The antibody Fv covered a surface of a bacterial chorismate mutase domain-containing protein made up of a methionine-bearing loop, the neighbouring helices and an acidic stretch near the C-terminus.

Target sequence: MRHQDTLAMLRAELDRIDVEFLAALGARVAVCRSIAHYKREHGVPMMQPHRIGVVQQRAARFAEAVDLDLTFMKRLYDLIIAETCRIEDLIIDADFGGSAA

Starting antibody: VH: EVQLQESGPSLVKPSQTLSLTCSVTGDSVTRRYWSWIRKFPGNKLEYMGYITNKGNTLYHPSLKSRISITRDTSKNQYYLQLNSVTTEDTATYYCASLRHSVWGAGTTVTVSS VL: DIVLTQSPATLSVTPGDSVSLSCRASQSITLNLHWYQQKSHESPRLLIKYALQSVSGIPSRFSGSGSGTDFTLSINSVETEDFGMYFCQQTYDFPPTFGGGTKLEIK

The two are predicted to dock like this:
Amino acid sequence: MRHQDTLAMLRAELDRIDVEFLAALGARVAVCRSIAHYKREHGVPMMQPHRIGVVQQRAARFAEAVDLDLTFMKRLYDLIIAETCRIEDLIIDADFGGSAA
Amino acid sequence: EVQLQESGPSLVKPSQTLSLTCSVTGDSVTRRYWSWIRKFPGNKLEYMGYITNKGNTLYHPSLKSRISITRDTSKNQYYLQLNSVTTEDTATYYCASLRHSVWGAGTTVTVSS
Amino acid sequence: DIVLTQSPATLSVTPGDSVSLSCRASQSITLNLHWYQQKSHESPRLLIKYALQSVSGIPSRFSGSGSGTDFTLSINSVETEDFGMYFCQQTYDFPPTFGGGTKLEIK
């Protein structure tokens, strides 16, 4: 196979995998929204970091297992968690200016 | 627009109970988590506790034996009660939403004989 | 309780200077750190949430950086309205705690 054809095949494979990765992230966010709605419906206490620790530890173990940079993986999950915390805040505190739009 | 206003006494004697009211306008007290925060002389801030949209509470461990946060949904208010105050409870008291930047103007309470 | 240490305690600058304020946590708090401004006779105002995120209505000259234990609030080209107290706050674990503050004052 020629170099151009091989690179194009690898890029197509990467594009397919990126679709799966983005779908998984979307599903993760959807579950986090459902959790936030449950918390609001039942008045569940906030700022309980046990779950954050579990998620971070799992990500760190994965990075070690596949020889990914640990700092990269921690930062990636810090960003994911911060975004889902932001979404939870919007649902729990119901940023009411935005919901009508 | 959500607005918060603290009200209550400016002077309380030691051993008495400090009682403050937060009046909420522009939103229902049942729609957010609401908190009490105080600022001591010297600019030290302390998070005292919060009440959830369903009326559940969580308190700072050092205050747990003396603090109560309650609400009255018909008046759209929530309250702070701090029992057995000492001069160390002298502070400016703020009501605020839990995570958003909505704060009351603050009310200064002096505990003195 | 998670201790937040802010430095410096006081920062004297001329309008137009760019400045950085530091907040260090006693343990990792991921990105669960927020920055507030409080001017004399005013209530605190949220400037930056979750260490890095902008807040609607806050001038773009305010930005946040850091993660874990070391965090920075940056003000690019300080304006006269920016003088006052700055506090960091963590919401990683209950109770939320605040730093001791940095006073930004005119030189």

Numbering runs sequentially along each chain, and residues without a heavy-chain or light-chain label belong to the target. At the start, the heavy chain lay along Arg40 to Met46 and reached Asp89, Ile92 and Asp93. The light chain covered Met47, Pro49, Ile52 and the helix face from Asp78 to Asp89.

Every structure and outcome here was computed, not measured. Each variant was built on, and compared with, the best design so far, called the current lead.

## Variant 1

Heavy-chain Tyr50→His + light-chain Asn32→Leu, assessed against the target, gave a predicted gain in affinity. The histidine kept the tyrosine's hydrogen bond to the Met46 backbone and also packed against Pro45 and Met46. The leucine settled on Cys85, which the asparagine had only grazed. Closer packing at either site may have helped, and the pair became the current lead.

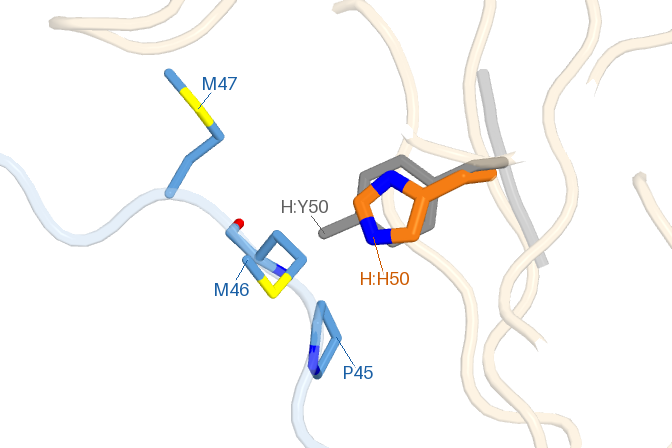
Heavy-chain Tyr50→His, with the old side chain in gray, the new one in orange, and target Pro45, Met46 and Met47 in blue. Each close-up shows one of several predicted models, with close polar atoms joined by dashes; the description keeps to bonds found in a majority of the models.

## Variant 2

The short version for heavy-chain Tyr33→Asn + Leu58→Gly was much worse predicted binding. The tyrosine had spanned Gly43 to Met46 and Ile92, hydrogen-bonding to the Lys39 and Val44 backbones, whereas asparagine hardly reached the target. Glycine gave up the leucine's contact with Pro45, and the antibody shifted position. Shrinking both side chains probably left the target loop poorly supported.

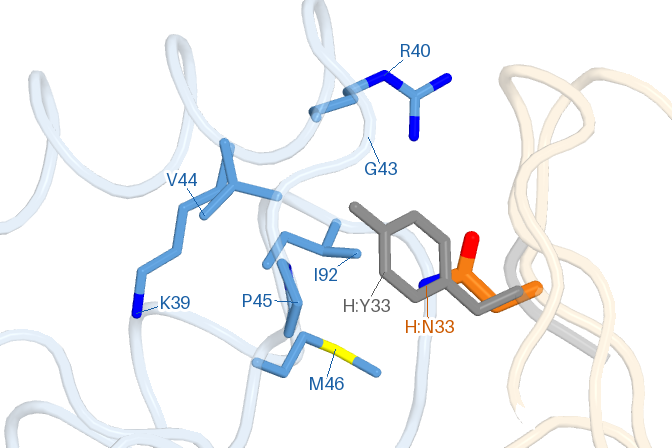
Heavy-chain Tyr33→Asn beside target Lys39, Gly43 to Met46, and Ile92.

## Variant 3

The change was heavy-chain Arg31→Tyr + His100→Arg + light-chain Ser28→Asp, and the modelled hold on the target was tighter. The tyrosine traded a salt bridge with Asp95 for packing on Phe96. Asp95 paired instead with heavy-chain Arg32 and the new heavy-chain Arg100, which also bonded to the Asp93 backbone. The light-chain aspartate formed a salt bridge with Lys74.

Two previously idle positions thus met opposite charges, a plausible benefit alongside the aromatic contact. All three substitutions were carried forward.

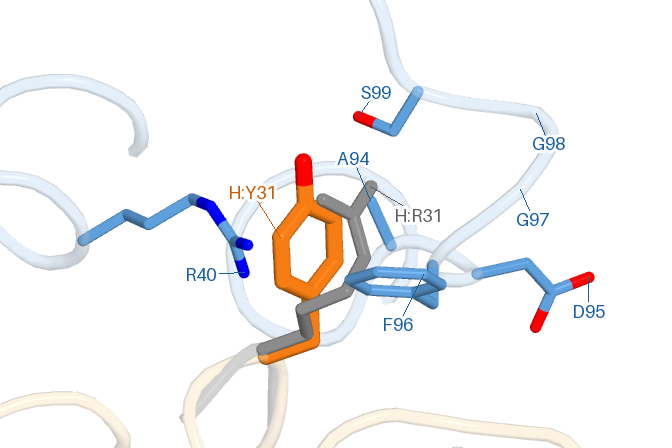
Heavy-chain Arg31→Tyr near target Arg40, Asp95 and Phe96.

## Variant 4

Heavy-chain Arg32→Ala + Tyr33→Ile + light-chain Thr30→Arg brought a large loss in predicted affinity. In the current lead, the arginine paired with Asp95, the tyrosine lay against the Gly43 to Met46 loop and Ile92, and the threonine touched Asp78. The variant could not be placed reliably on the target, so its contacts were unknown. Removing the two heavy-chain side chains was a plausible cause.

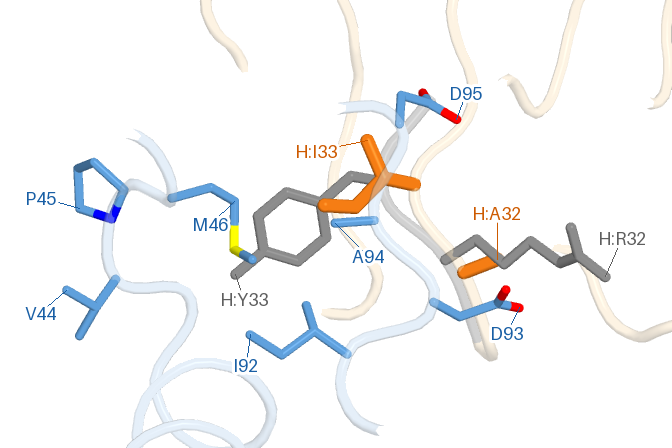
Heavy-chain Arg32→Ala + Tyr33→Ile with target Val44, Met46, Ile92, Asp93 and Asp95.

## Variant 5

In short, heavy-chain His50→Tyr + Arg100→His + light-chain Asp28→Ser was expected to bind worse. These returns to starting residues loosened the packing on Pro45 and Met46 and removed salt bridges to Asp95 and Lys74. The result supported keeping the three earlier substitutions as a group, without showing which mattered most.

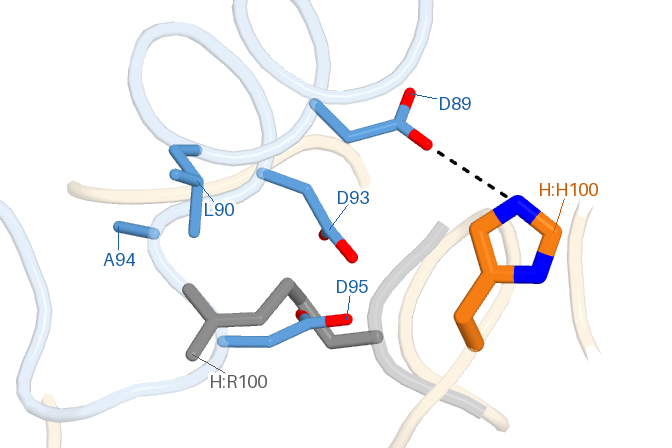
Heavy-chain Arg100→His near target Leu90, Asp93 and Asp95.

## Variant 6

With heavy-chain Tyr31→Arg + Ser35→Arg, the computed hold was far looser. Heavy-chain Arg31 regained its salt bridge to Asp95, but the tyrosine's packing on Phe96 disappeared and heavy-chain Arg32 lost its own bridge. Heavy-chain position 35 made no stable target contact before or after. It usually points into the antibody, where a bulky charge could have been disruptive, though the contacts did not establish this.

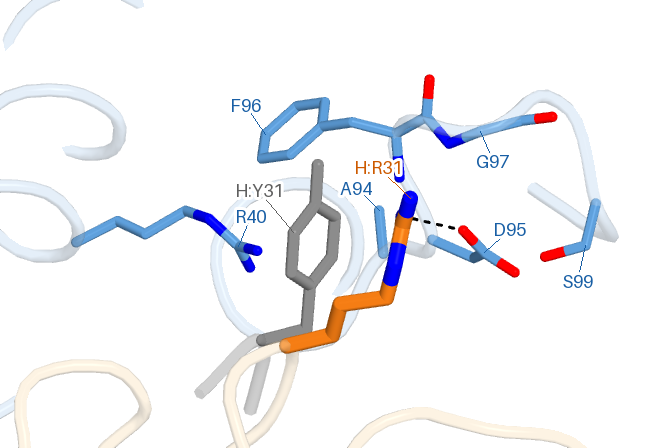
Heavy-chain Tyr31→Arg beside target Arg40, Asp95 and Phe96.

## Variant 7

Heavy-chain Leu58→Glu + light-chain Thr91→Ser produced a gain in computed affinity. Glutamate preserved the leucine's packing on Pro45 and added a hydrogen bond to the Met46 backbone, something a hydrocarbon side chain cannot offer. The serine, like the threonine, only brushed Met47. Elsewhere, heavy-chain Arg100 reached Leu90, while heavy-chain Tyr33 and His50 drew away from Pro45. The new hydrogen bond was the most visible explanation, although it was not tested alone. Both substitutions entered the current lead.

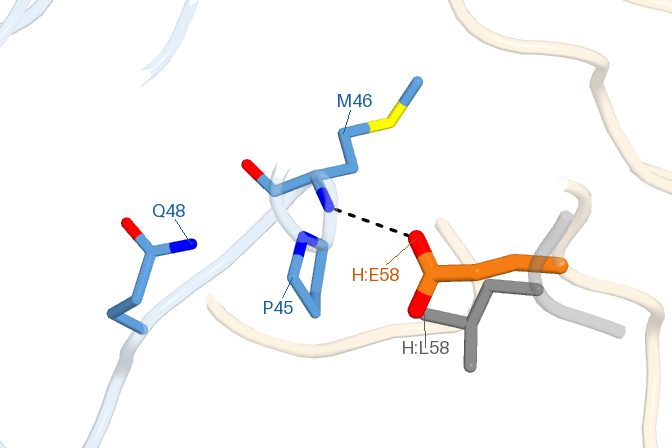
Heavy-chain Leu58→Glu beside target Pro45, Met46 and Gln48.

## Variant 8

For heavy-chain Arg32→His + Arg100→His, the prediction was much worse binding. Both histidines still touched the target, and heavy-chain His100 hydrogen-bonded to Asp93, but both salt bridges to Asp95 were gone. Histidine is shorter than arginine and mostly neutral, which suggested that contact alone could not replace positive charge at this acidic patch.

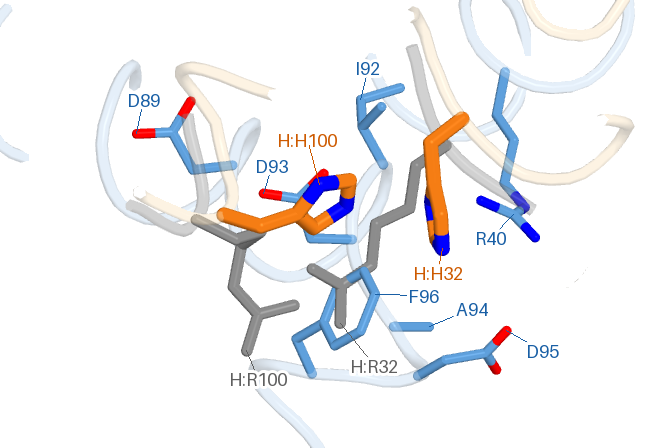
Heavy-chain Arg32→His + Arg100→His around target Asp93, Asp95 and Phe96.

## Variant 9

Heavy-chain Asn56→Lys + light-chain Thr30→Ile left the modelled grip far looser. The asparagine had hydrogen-bonded to the backbones of His42 and Gly43, while lysine kept only the His42 bond and rested against Gly43. Isoleucine retained the Asp78 contact and added Ile81. Heavy-chain Tyr33 also lost Gly43, so a poorer fit at the loop was possible, but these modest changes did not fully explain so large a drop.

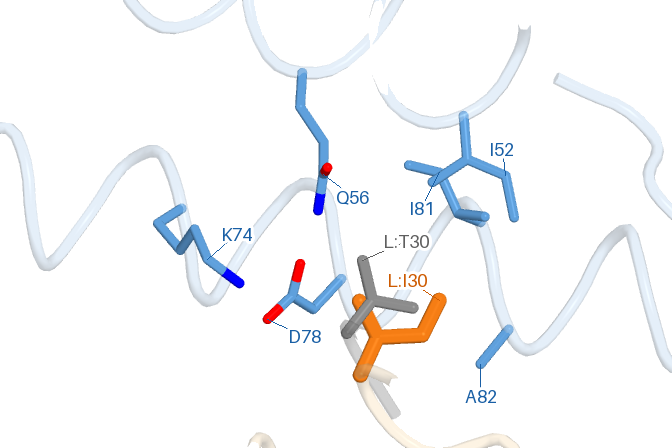
Light-chain Thr30→Ile among target Ile52, Asp78 and Ile81.

## Variant 10

Light-chain Leu31→Phe + Ser91→Trp + Tyr92→Phe showed a steep loss in predicted affinity. The leucine had fitted against Asp78, Leu79 and Ala82, the serine had skimmed Met47, and the tyrosine had covered Pro49 and Ile52. No dependable arrangement of the complex emerged. Crowding by the added rings was conceivable, but there were no new contacts to confirm it.

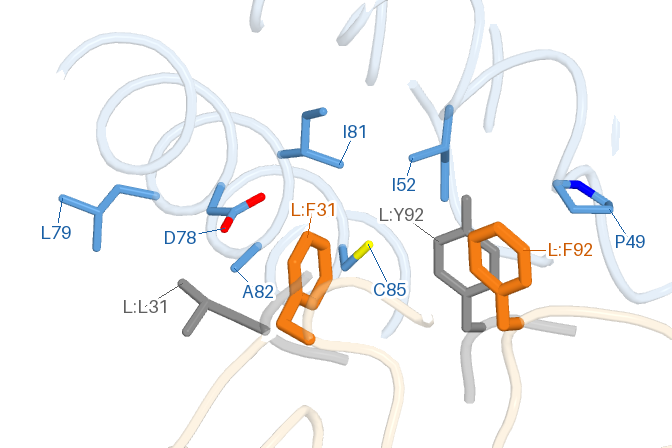
Light-chain Leu31→Phe + Tyr92→Phe with target Pro49, Ile52, Asp78, Leu79 and Ala82.

## Variant 11

The short version for heavy-chain Arg32→His + Asn53→Tyr was much weaker expected binding. The histidine hydrogen-bonded to Asp93 but lacked the salt bridge to Asp95. The tyrosine extended the asparagine's bond with the Arg40 backbone to Lys39 and Glu41, while heavy-chain Tyr31 lost its bond to Arg40. As in variant 8, the missing charge may have outweighed the added contacts.

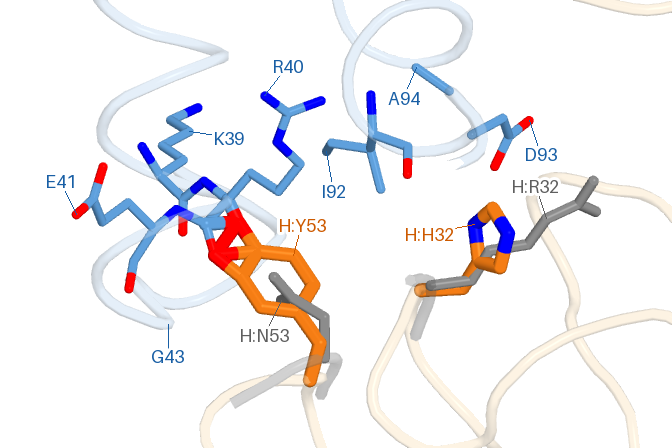
Heavy-chain Arg32→His + Asn53→Tyr near target Lys39, Arg40, Glu41 and Asp93.

## Variant 12

The change was heavy-chain Tyr31→Phe + Arg99→Leu + Arg100→Tyr, and the predicted hold was much looser. The phenylalanine kept its backbone bond to Arg40 but no longer packed on Asp95 or Phe96. The leucine touched only Asp89, and the new tyrosine scarcely met Asp93. Losing the arginines' salt bridges to Asp93 and Asp95 probably contributed, along with the lost packing.

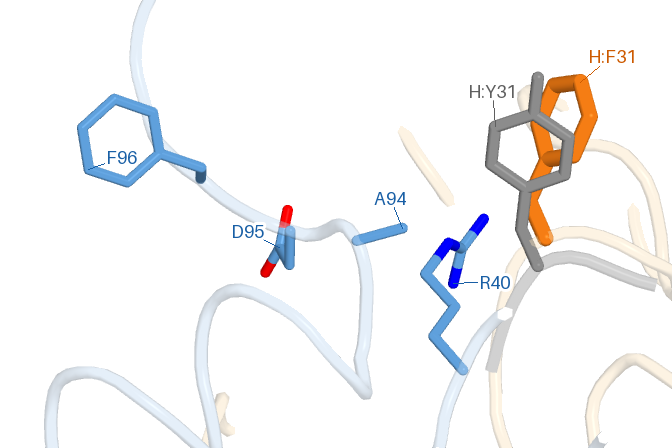
Heavy-chain Tyr31→Phe beside target Arg40, Asp95 and Phe96.

## Variant 13

Heavy-chain Tyr31→Gly + light-chain Asp93→Val gave a large loss in computed affinity. Valine rested on Pro49 just as the aspartate had. Glycine, however, lost the tyrosine's backbone bond to Arg40 and its packing on Asp95 and Phe96, and neighbouring heavy-chain Arg32 lost its salt bridge. Because glycine adds flexibility as well as removing bulk, it may have unsettled this whole heavy-chain loop.

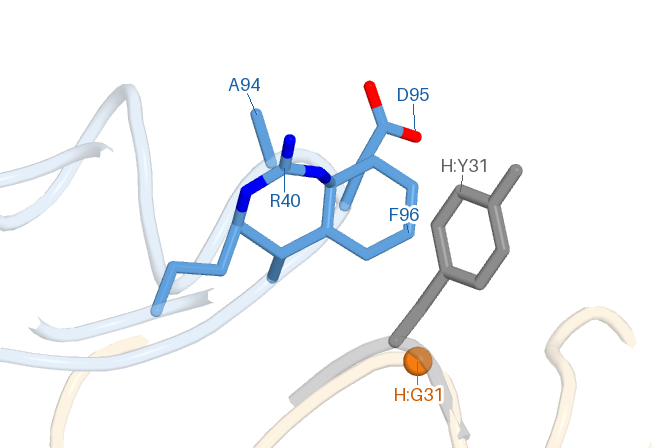
Heavy-chain Tyr31→Gly near target Arg40, Asp95 and Phe96.

## Variant 14

In brief, heavy-chain Asp27→Gly + Tyr31→Gln + light-chain Lys49→Phe was predicted to bind worse. Glycine removed a negative charge close to Asp95, but also a hydrogen bond and packing with Phe96. Glutamine kept the backbone bond to Arg40 without the tyrosine's packing. The phenylalanine lay against Arg86 and Phe96, where lysine had merely grazed Arg86, yet this apparently did not cover the losses.

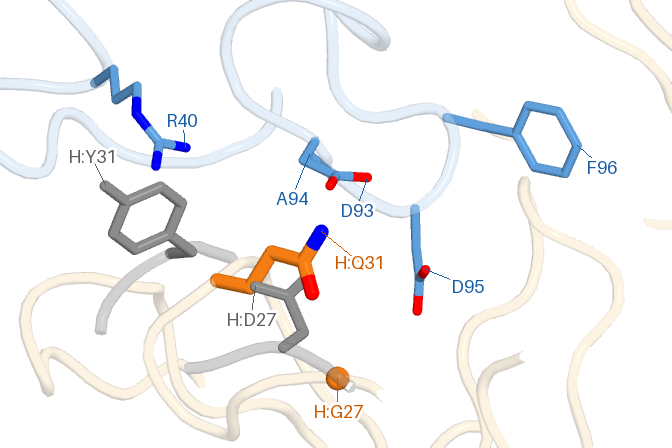
Heavy-chain Asp27→Gly + Tyr31→Gln with target Arg40, Asp95 and Phe96.

## Variant 15

After heavy-chain Arg32→Glu + Asn56→Asp, the modelled hold was far looser. Glutamate lost the arginine's contacts with Asp93 and Asp95, probably because like charges repel. Aspartate lost the asparagine's hydrogen bonds to the His42 and Gly43 backbones. Although similar in shape to asparagine, it lacks the amide hydrogens needed to bond to backbone carbonyls.

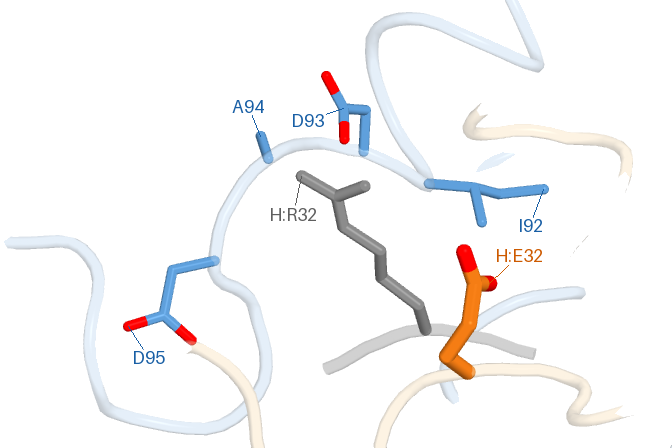
Heavy-chain Arg32→Glu beside target Ile92, Asp93 and Asp95.

## Variant 16

Light-chain Thr30→Tyr + Asp93→Leu, modelled against the target, showed a loss in affinity. The tyrosine contacted Ile52 and Gln56 in place of the threonine's Asp78, and the new leucine kept the contact with Pro49. Light-chain Leu32 came off Cys85, while heavy-chain Arg99 gained a salt bridge with Asp89. Poorer seating on the helix was one reading, but the contacts were mixed.

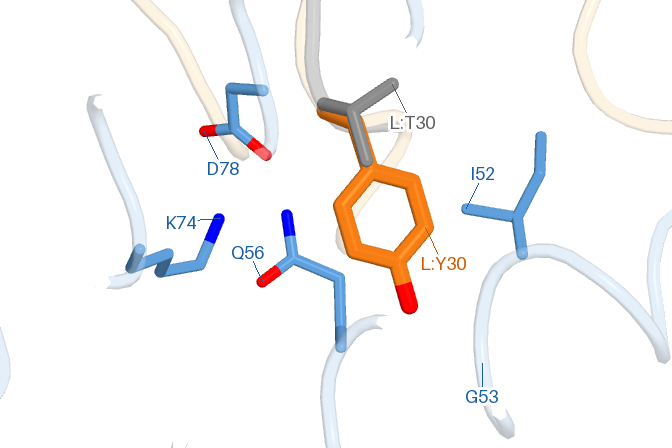
Light-chain Thr30→Tyr among target Ile52, Gln56 and Asp78.

## Variant 17

For heavy-chain Tyr31→Glu + Arg99→Lys + Arg100→Tyr, the prediction was much worse binding. Glutamate gained a salt bridge with Arg40 but gave up packing on Asp95 and Phe96. Lysine, though still positive, lost the arginine's salt bridge to Asp93 and contact with Ile92, and the new tyrosine found no lasting partner. One new charge pair seemed a poor exchange for these C-terminal contacts.

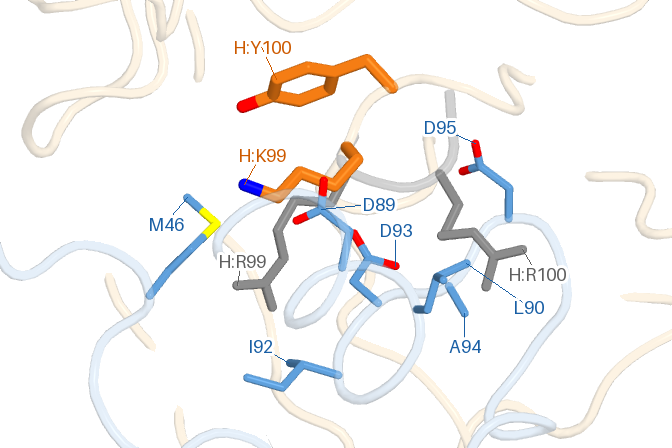
Heavy-chain Arg99→Lys + Arg100→Tyr near target Asp89, Ile92, Asp93 and Asp95.

## The final design

Variant 7 remained the best overall, with far better predicted binding than the starting antibody. It carried heavy-chain Arg31→Tyr + Tyr50→His + Leu58→Glu + His100→Arg and light-chain Ser28→Asp + Asn32→Leu + Thr91→Ser.

Final sequence: VH: EVQLQESGPSLVKPSQTLSLTCSVTGDSVTYRYWSWIRKFPGNKLEYMGHITNKGNTEYHPSLKSRISITRDTSKNQYYLQLNSVTTEDTATYYCASLRRSVWGAGTTVTVSS VL: DIVLTQSPATLSVTPGDSVSLSCRASQDITLLLHWYQQKSHESPRLLIKYALQSVSGIPSRFSGSGSGTDFTLSINSVETEDFGMYFCQQSYDFPPTFGGGTKLEIK

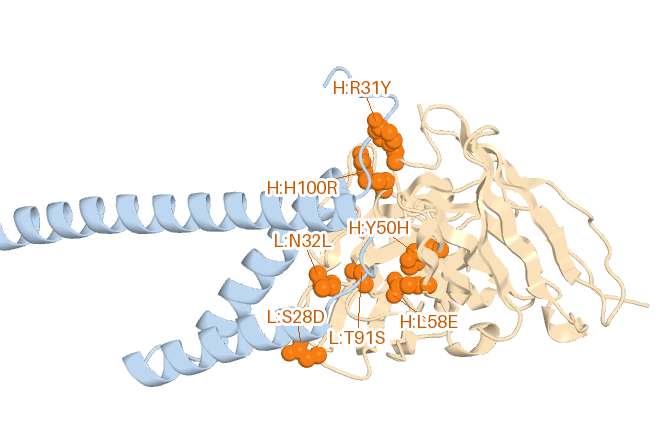
The final complex, with the target in pale blue, the antibody in pale orange and side chains that differ from the start as orange spheres.

## What this target wants from a binder

Every variant combined substitutions, so preferences at single positions remain inferences. At the acidic C-terminal stretch, the predictions favored arginine at heavy-chain positions 32, 99 and 100 to pair with Asp93 and Asp95, together with heavy-chain Tyr31 against Phe96.

From His42 to Met46, they favored side chains that packed closely or hydrogen-bonded to the backbone: a large aromatic at heavy-chain Tyr33, a compact ring at heavy-chain His50, a donor at heavy-chain Asn56 and an acceptor at heavy-chain Glu58. Along the helix, they favored light-chain Asp28 opposite Lys74, with the moderately sized light-chain Thr30, Leu31 and Leu32 covering Asp78 to Cys85.

The predictions argued against replacing those arginines or either heavy-chain tyrosine, putting a charge at heavy-chain position 35 or 56, and adding bulky rings at light-chain positions 30, 31 or 91. The favored designs added contacts while keeping hold of both the loop and the acidic stretch.